# Building a nanobody interface on BM613_09180, edit by edit

The target is BM613_09180, a protein from Sulfoacidibacillus in the UPF0122 family. The chain shown may be only one domain of it.

Target sequence: MNAPWNTLETHLLFDYYGALLTERQQKVLAMRLFDDLSLTEVAQELEITRQAVHDLFHRTVEQLKDYEQKLGLIAADRRRKKILDELIERLRKEFSVTEEILEALRDVMQG

The binder is a nanobody, a single antibody domain that reaches its target mainly through three loops, CDR1, CDR2 and CDR3. Residues are numbered straight along each chain, not by an antibody scheme.

Starting nanobody: QVQLQESGGGLVQAGGSLRLSCAASGNILSFKGMGWYRQAPGKEREFVAAISRGGNTAYADSVKGRFTISRDNAKNTVYLQMNSLKPEDTAVYYCASIRNGYWGQGTQVTVSS

In silico complex, binder last:
């Protein structure tokens, strides 16, 4: 069961943009998202105040959202996947391309 | 396998300019988002600038207006044009993929006052 701070959106943002964060920001997000620790538990682990954890986590998530607004890597991948899925379905239907070839195309296009 | 190699670092006077290059080899789809980071002695590595494959950019506040990231997809190369350099820009600069964790070995930039 995921706590309110542990959402799919925040996981995607961290997956795409975590490298743009400081090591301290990465650690706080990992504890909150992967270990599902509360603010109090993270504060105890890092020996800082609960308010400091809250402020850092909030600012970091907002920073991640700003990166997606500017760079659009998540949106671009979603568009590419939609186009690729449609193309593969047309290839299967209209040209009887084997599943082996279609999987190779998918691997190349998605990286 | 993906490899990243930075070049273009050196010594420059405050107010001067340098242009860093990052040549990438390997699977071209691995270079969807690329970035520059820097690390000064005794400090954490920090984000400097990033660029998507489509050319959208993001910058750290400390470099906005002075640094420009660009890319040449035909050459698999990312550039960082650094203008109006300050002594506090002194660091090892690293090129990296944003998502996949590939890092170059770094190039030293030293800005003297």
């Amino acid at each position: 069961m995921n706590a309110p701070w542990n959402t799919l959106e925040t996981h995607l943002l961290f997956d795409y943009y975590g490298a743009l964060l400081t090591e301290r920001q990465q650690k706080v997000l990992a504890m909150r998202l992967f270990d599902d620790l509360s603010l109090t538990e993270v504060a105890q682990e890092l020996e800082i105040t609960r308010q400091a954890v809250h402020d850092l986590f909030h600012r970091t998530v907002e920073q991640l959202k700003d990166y997606e607004q500017k760079l659009g890597l998540i949106a671009a991948d979603r568009r590419r996947k939609k186009i690729l899925d449609e193309l593969i379905e047309r290839l299967r239907k209209e040209f009887s391309v084997t599943e082996e070839i279609l999987e190779a195309l998918r691997d190349v296009m998605q990286g | 396998q993906v490899q990243l190699q930075e070049s273009g670092g050196g010594l420059v006077q405050a107010g001067g300019s340098l242009r860093l290059s990052c040549a990438a080899s390997g699977n071209i789809l691995s270079f969807k988002g690329m970035g520059w980071y820097r690390q000064a002695p005794g400090k954490e590595r920090e984000f400097v600038a990033a660029i998507s494959r489509g050319g959208n950019t993001a910058y750290a506040d400390s470099v906005k207006g002075r640094f420009t990231i660009s890319r040449d997809n035909a050459k698999n190369t990312v550039y960082l044009q650094m203008n109006s350099l300050k002594p506090e820009d002194t660091a090892v600069y690293y090129c990296a993929s944003i998502r996949n964790g590939y890092w170059g070995q770094g190039t030293q930039v030293t800005v003297s006052s």

The structures and binding effects below are all plausible guesses from a structure prediction model; none has been measured in a laboratory.

## The site on the target

The modelled site is mostly helical and mixes grease with charge. Target Leu20, Leu71 and Leu73 offer nonpolar surface, with Tyr16 and Tyr67 nearby. Asp15 and Asp77 are acidic, while Lys70 and Arg80 are basic.

In the starting design, binder Ile98 in CDR3 rests against target Leu20 and Leu73, and its neighbor Arg99 forms salt bridges with Asp15 and Asp77. CDR2 residues Ala50 and Ala58 cover Leu71, and framework residue Phe47 meets Leu20 and Tyr67. In CDR1, Lys32 pairs with Asp77 and Leu29 touches Val108 and Met109. Each mutant below changes the best design so far, called the parent.

## The outer loops, CDR2 and CDR1

What does a large aromatic side chain do in CDR2, with p.Asn56Trp?

Prediction: the mutant is predicted to bind far more weakly, so the parent stays. Asn56 makes only glancing contact with target Lys70 and Leu71. With Trp there, the model can no longer place the residue reliably. A likely reason is bulk: Trp is much larger than Asn.

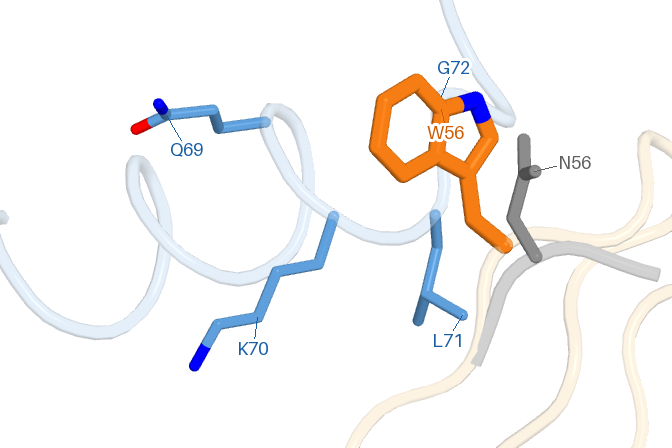
Close-up of p.Asn56Trp laid onto the earlier design's pose, with target Gln69, Lys70, Leu71 and Gly72 in blue, the old side chain in gray and the new one in orange. Throughout, dashed lines are the polar contacts of just the one model drawn; the text follows the consensus of the predictions, so the two can differ.

How does CDR1 respond to p.Leu29Tyr?

Prediction: the mutant is predicted to bind about as tightly as the parent, which is kept. Leu29 rests against target Val108 and Met109, and Tyr29 loses that hold. Elsewhere, binder Lys32 and Arg99 gain contact with Asp77 and Asp15, which may offset the loss.

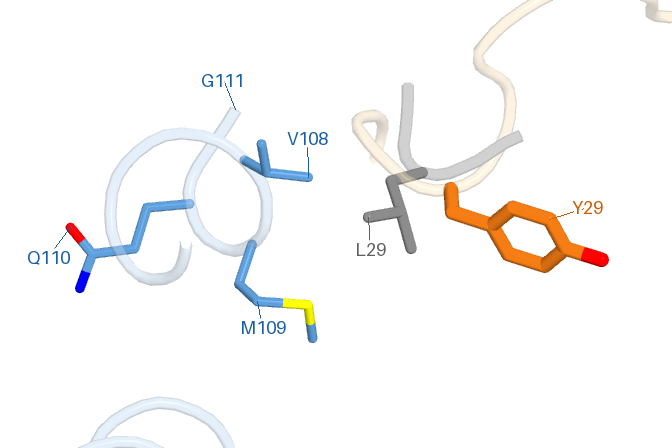
Close-up of p.Leu29Tyr, with target Val108, Met109, Gln110 and Gly111.

## Where CDR2 and CDR3 meet the helices

What if CDR2 takes p.Ser52Ala while CDR3 takes p.Arg99Lys?

Prediction: this pair is predicted to stabilize the complex, and the mutant becomes the parent. Ser52 only grazes target Leu71 and Leu73, whereas Ala52 settles against Leu71. Lys99 keeps the salt bridge with Asp15 and the contact with Tyr16, but gives up Asp77. Nonpolar Ala probably suits Leu71 better than polar Ser does, though the edits are not tested apart.

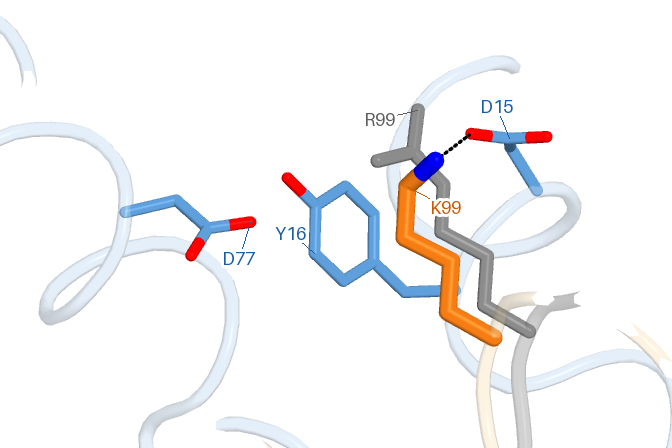
Close-up of p.Arg99Lys, with target Asp15, Tyr16 and Asp77.

Can CDR3 use a small polar side chain, through p.Ile98Thr?

Prediction: the mutant is less likely to bind, by the model, and the parent stays. In the parent, Ile98 lies against target Tyr17 and Leu73. Thr98 instead touches Leu20, its side chain hydrogen-bonds to the backbone of Tyr16, and its own backbone bonds to that of Ala19. Binder Glu44 loses its hydrogen bond to the backbone of Glu23. The new polar bonds apparently do not repay the lost nonpolar surface.

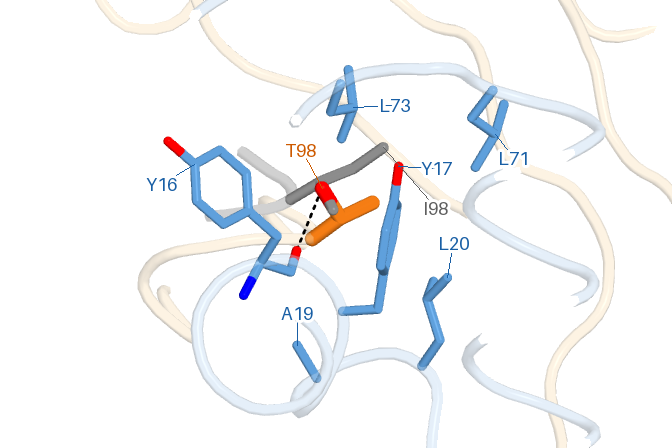
Close-up of p.Ile98Thr, with target Tyr16, Tyr17, Ala19, Leu20, Leu71 and Leu73.

And if the same position stays nonpolar but changes shape, with p.Ile98Leu?

Prediction: this edit is predicted to destabilize the complex, so the parent is unchanged. Leu98 trades target Tyr17 for Leu20 while keeping Leu73. Tyr37 gains a hydrogen bond to the backbone of Ala19, but Glu44 again loses its bond to Glu23. Leu and Ile are equally greasy, so side-chain shape is the likelier issue.

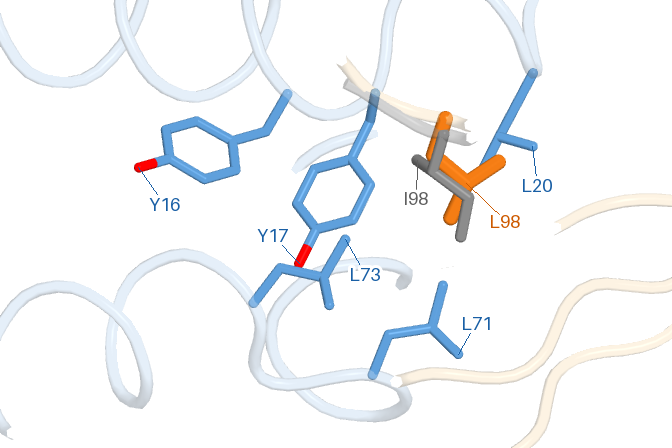
Close-up of p.Ile98Leu, with target Tyr16, Tyr17, Leu20, Leu71 and Leu73.

## All three loops together

What becomes of the complex when p.Lys32Pro, p.Ala52Met, p.Asn56Ile and p.Ile98Tyr arrive at once?

Prediction: the mutant is predicted to bind far more weakly, and the parent stays. The nanobody now sits differently on the target. Lys32 gives up its salt bridge with Asp77, and Pro32 only grazes Asp15. Met52 leaves Leu71 for Phe14, Asp15 and Phe34; Ile56 reaches Phe14, Gly18 and Gln26; Tyr98 meets His11 and Phe34. Losing a positive charge beside an acidic residue may contribute, but no single edit can be blamed.

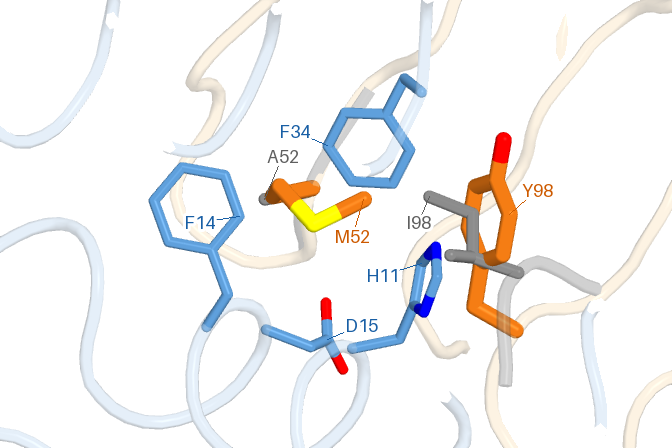
Close-up of p.Ile98Tyr and p.Ala52Met, the old binder laid onto the new pose, with target His11, Phe14, Asp15 and Phe34.

## The CDR1 edge and the floor of CDR2

Does a subtle reshaping of CDR1, p.Leu29Ile, matter?

Prediction: the mutant is predicted to bind with essentially unchanged strength, and the parent is kept. In this parent, Leu29 has no lasting contact with the target, and neither does Ile29. Swapping one nonpolar side chain for another of equal size away from the contacts would be expected to change little.

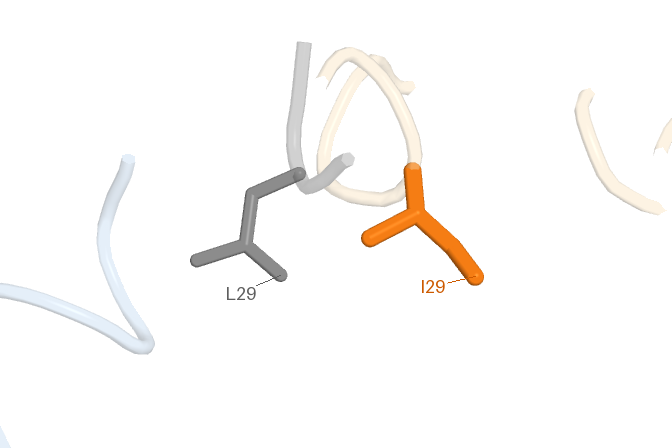
Close-up of p.Leu29Ile, the old binder laid onto the new pose, with no target residue close enough to be drawn.

What happens when CDR2 gets a larger nonpolar residue, p.Ala52Leu?

Prediction: the mutant is much less likely to bind, by the model, so the parent stays. Ala52 sits snugly against target Leu71, while Leu52 cannot be placed with any certainty. Both are nonpolar, so the extra size is the probable problem.

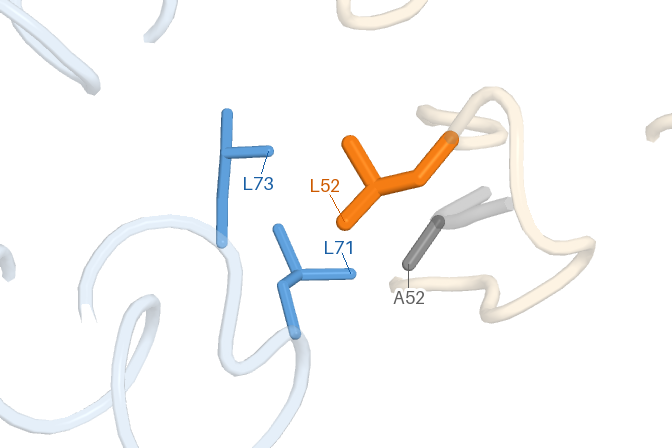
Close-up of p.Ala52Leu, with target Leu71 and Leu73.

What if CDR2 grows at two points, with p.Ile51Trp and p.Asn56Leu?

Prediction: the pair is predicted to destabilize the complex severely, and the parent remains. Ile51 brushes target Leu71, and Asn56 brushes Lys70 and Leu71. The model is unsure where either replacement goes. Added bulk may crowd this surface, but the edits' effects cannot be separated.

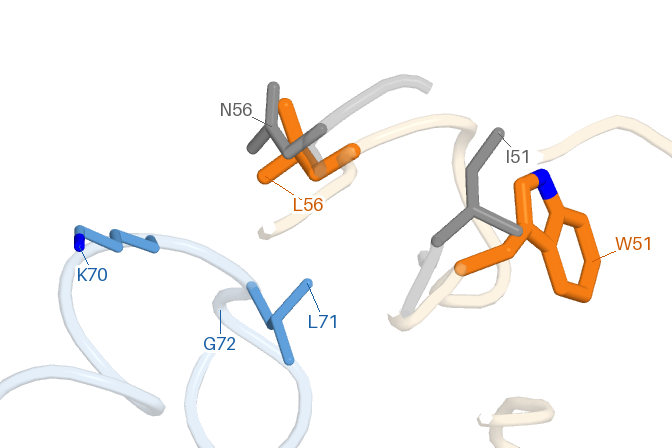
Close-up of p.Asn56Leu and p.Ile51Trp, with target Lys70, Leu71 and Gly72.

## CDR3 and its charged neighbors

How does the center of CDR3 take a slightly smaller side chain, p.Ile98Val?

Prediction: the mutant is predicted to bind more tightly and becomes the parent. Ile98 touches target Tyr17 and Leu73; Val98 touches Leu20 and Leu73. Nearby, binder Lys32 gains contact with Tyr16 and Leu73. Val is both nonpolar and compact, a combination that seems to suit this spot better than polar Thr or the larger Leu and Ile.

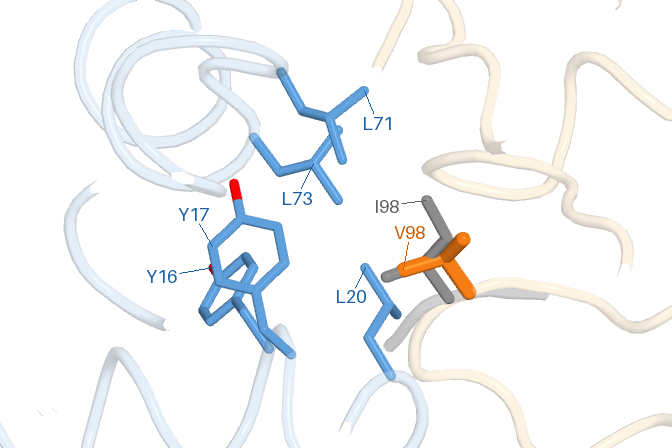
Close-up of p.Ile98Val, with target Tyr16, Tyr17, Leu20, Leu71 and Leu73.

Can the loops do without two lysines, through p.Lys32Tyr and p.Lys99Val?

Prediction: this mutant is predicted to bind far more weakly, leaving the parent in place. Lys32 forms a salt bridge with target Asp77, but Tyr32 finds no lasting partner. Lys99 pairs with Asp15, while Val99 keeps only the contact with Tyr16. Removing two positive charges from an acidic area plausibly hurts, though the share of each edit is unknown.

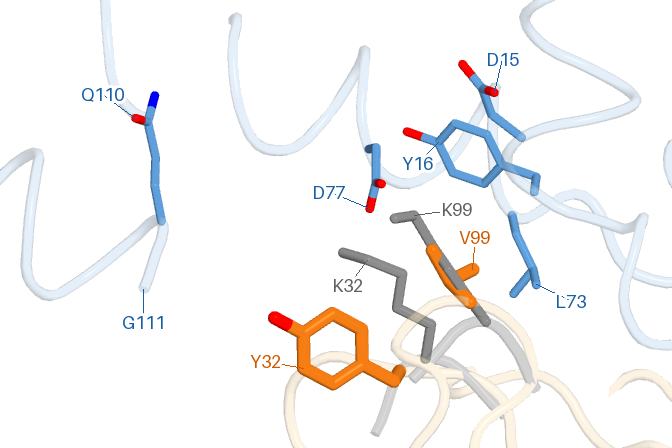
Close-up of p.Lys32Tyr and p.Lys99Val, with target Asp15, Tyr16, Leu73, Asp77, Gln110 and Gly111.

What if CDR2 takes p.Thr57Met and CDR3 takes p.Lys99Ala?

Prediction: the complex is predicted to be strongly destabilized, and the parent stays. Residue 57 has the same slight contact with target Lys70 and Leu71 before and after. Ala99 loses the salt bridge with Asp15 and merely skims Tyr16. The missing charge is a reasonable suspect, but the edits come as a pair.

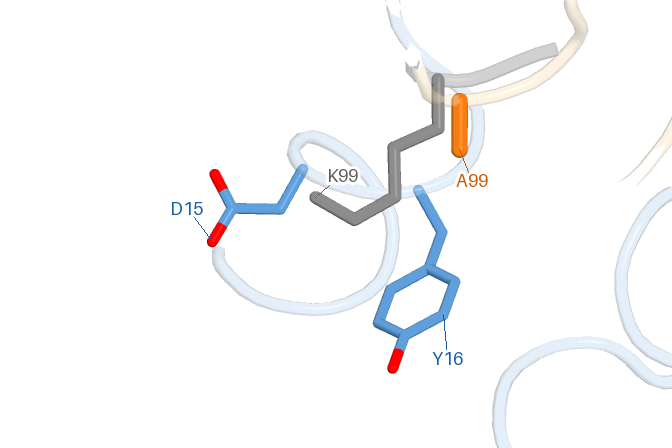
Close-up of p.Lys99Ala, with target Asp15 and Tyr16.

## CDR2 over Lys70 and Leu71

Does this patch accept p.Asn56Asp together with p.Ala58Thr?

Prediction: the mutant is much less likely to bind, by the model, and the parent is retained. Asn56 rests against target Leu71, and Ala58 against Lys70 and Leu71. Neither replacement has a dependable position in the model. Asp could in principle attract Lys70, so charge alone does not explain the result; both edits do add polarity beside nonpolar Leu71.

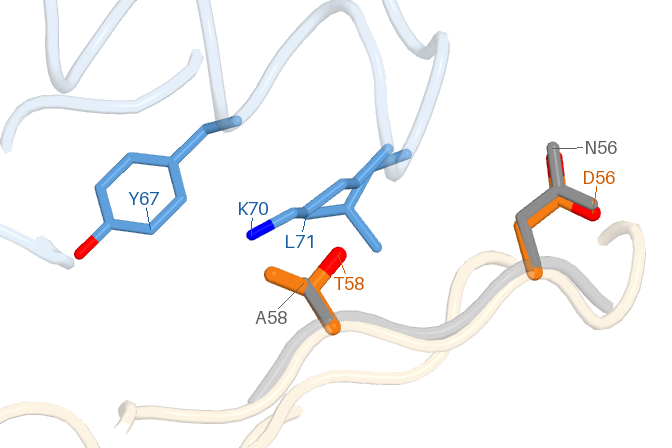
Close-up of p.Ala58Thr and p.Asn56Asp laid onto the earlier design's pose, with target Tyr67, Lys70 and Leu71.

## The far end of CDR3

What does p.Gly101Pro do to the loop?

Prediction: this edit is predicted to stabilize the complex, and the mutant becomes the parent. Gly101 has no lasting contact, while Pro101 rests against target Ala19. Binder Glu44 also gains contact with Glu23. In exchange, Lys32 moves off Tyr16 and Leu73, and Ala52 off Leu71. Pro brings a nonpolar side chain where Gly has none, which probably helps against Ala19.

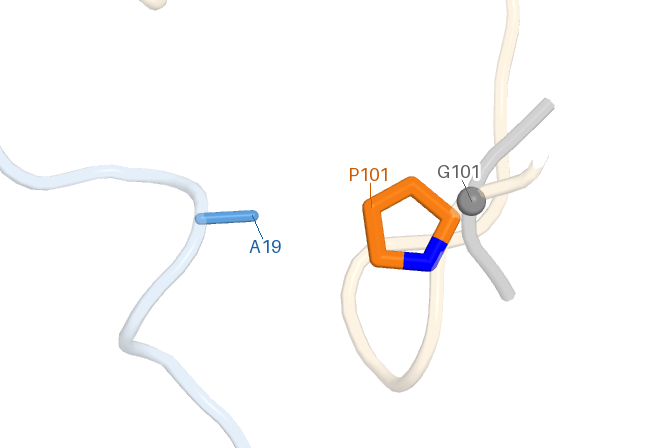
Close-up of p.Gly101Pro, with target Ala19.

## The rim of CDR1 and CDR2

What happens when p.Ile28Thr, p.Ser30Arg, p.Arg53Tyr and p.Asn56Gln are combined?

Prediction: the mutant is predicted to bind more tightly and takes over as the parent. The contacts do not show why. Residues 28 and 53 have no steady partner before or after. Residue 30 stays at the fringe of target Gly111, and residue 56 still only skims Lys70 and Leu71. The gain belongs to the set, not to any one member.

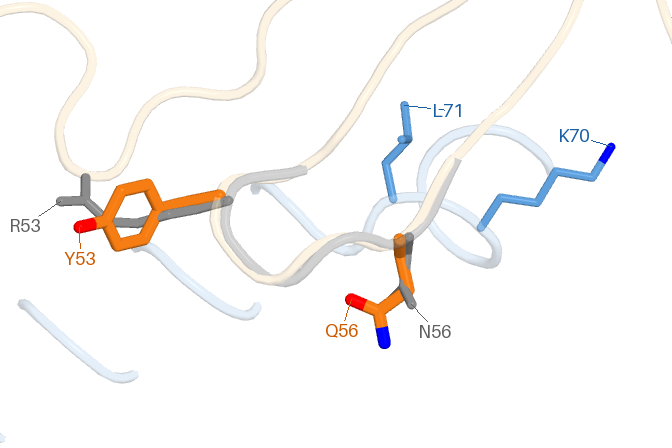
Close-up of p.Asn56Gln and p.Arg53Tyr, with target Lys70 and Leu71.

Can arginine serve on both loops, with p.Phe31Arg and p.Gln56Arg?

Prediction: the mutant is predicted to bind more weakly, so the parent stays. Phe31 lies against target Arg80 and Met109. Arg31 still touches Arg80, but now sets like charges side by side, and it loses Met109. Arg56 gains hydrogen bonds to the backbone of Gln69 and Lys70, which evidently do not make up the difference. Charge repulsion at Arg80 is a plausible cause, though not an isolated one.

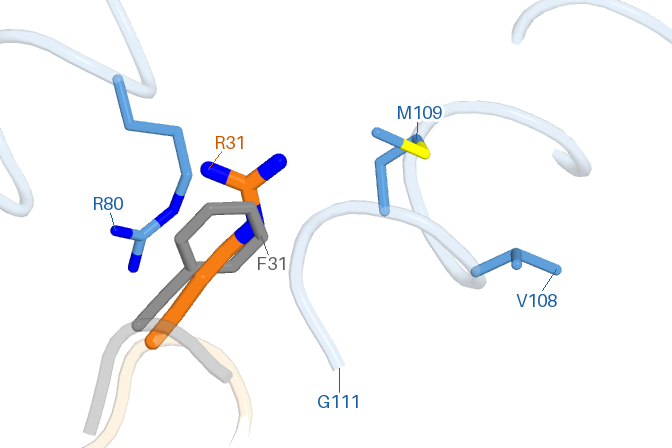
Close-up of p.Phe31Arg, with target Arg80, Val108, Met109 and Gly111.

How does the complex respond to p.Arg30Ile, p.Phe31Tyr, p.Lys32Gln and p.Ala58Pro together?

Prediction: the combination is predicted to bind far more weakly, and the parent is kept. The binder shifts on the target. Tyr31 only skims Arg80, Ile30 and Gln32 lose their slight contacts with Gly111, and Pro58 keeps Leu71 but not Lys70. Glu44 loses its hydrogen bond to the backbone of Glu23, and Phe47 its contact with Tyr67. Tyr is more polar than Phe, which may weaken the hold near Met109, but four edits together leave the cause open.

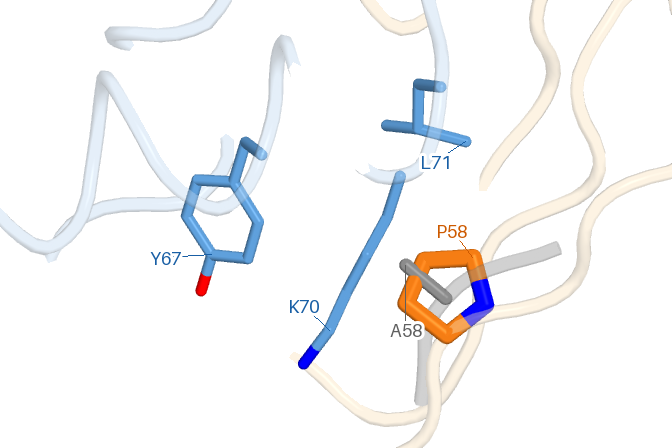
Close-up of p.Ala58Pro, with target Tyr67, Lys70 and Leu71.

## The finished complex

The overall best is the parent that stands after these trials. It differs from the start by p.Ile28Thr, p.Ser30Arg, p.Ser52Ala, p.Arg53Tyr, p.Asn56Gln, p.Ile98Val, p.Arg99Lys and p.Gly101Pro, and is predicted to bind far more tightly.

Final nanobody: QVQLQESGGGLVQAGGSLRLSCAASGNTLRFKGMGWYRQAPGKEREFVAAIAYGGQTAYADSVKGRFTISRDNAKNTVYLQMNSLKPEDTAVYYCASVKNPYWGQGTQVTVSS

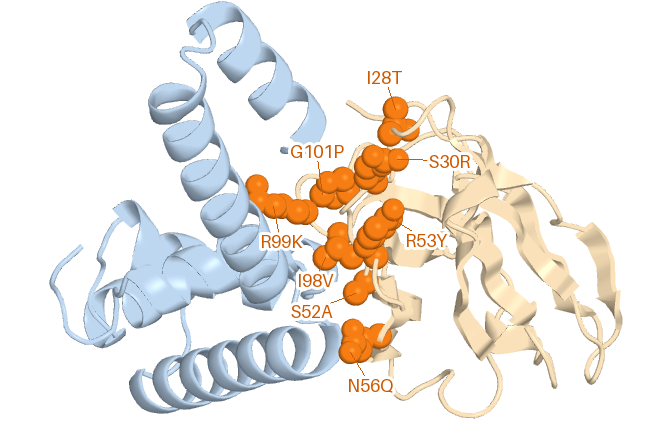
The whole final complex, with the target in pale blue, the binder in pale orange and the side chains that differ from the start as orange spheres.

## What this target wants from a binder

The predictions favor a compact, nonpolar center in CDR3. At position 98, Val does better than Ile, and Ile better than Leu or Thr, against target Tyr17, Leu20 and Leu73. Pro101 adds a useful nonpolar contact with Ala19.

Next to that center, position 99 appears to want a positive charge for Asp15. Lys sits there in the best design, and both mutants that remove the charge fare badly, though each carries a second edit. Lys32 is less clear: every mutant that replaces it does poorly, always alongside other changes, yet in the final model it no longer pairs with Asp77.

Over Leu71, CDR2 does best with small residues. Ala50 and Ala58 both rest there, and enlarging Ala52 to Leu is costly on its own. At position 56, Trp is to be avoided, while Gln is accepted within a successful set. Thr and Pro at position 58 appear only in failing combinations, so the case for Ala58 is suggestive.

At the edge, Phe31 covers Arg80 and Met109, and the predictions give no encouragement for Arg or Tyr in its place, though neither is tested alone. Position 29 is forgiving. The framework helps too: Tyr37 and Phe47 cover Leu20, Phe47 also reaches Tyr67, and Glu44 bonds to the backbone of Glu23.

In short, the predictions favor small nonpolar side chains over the leucines, a positive charge facing Asp15 and an aromatic ring near Met109. They count against bulk in the middle of CDR2 and polarity in the center of CDR3, and they give reason for caution about adding positive charge beside Arg80.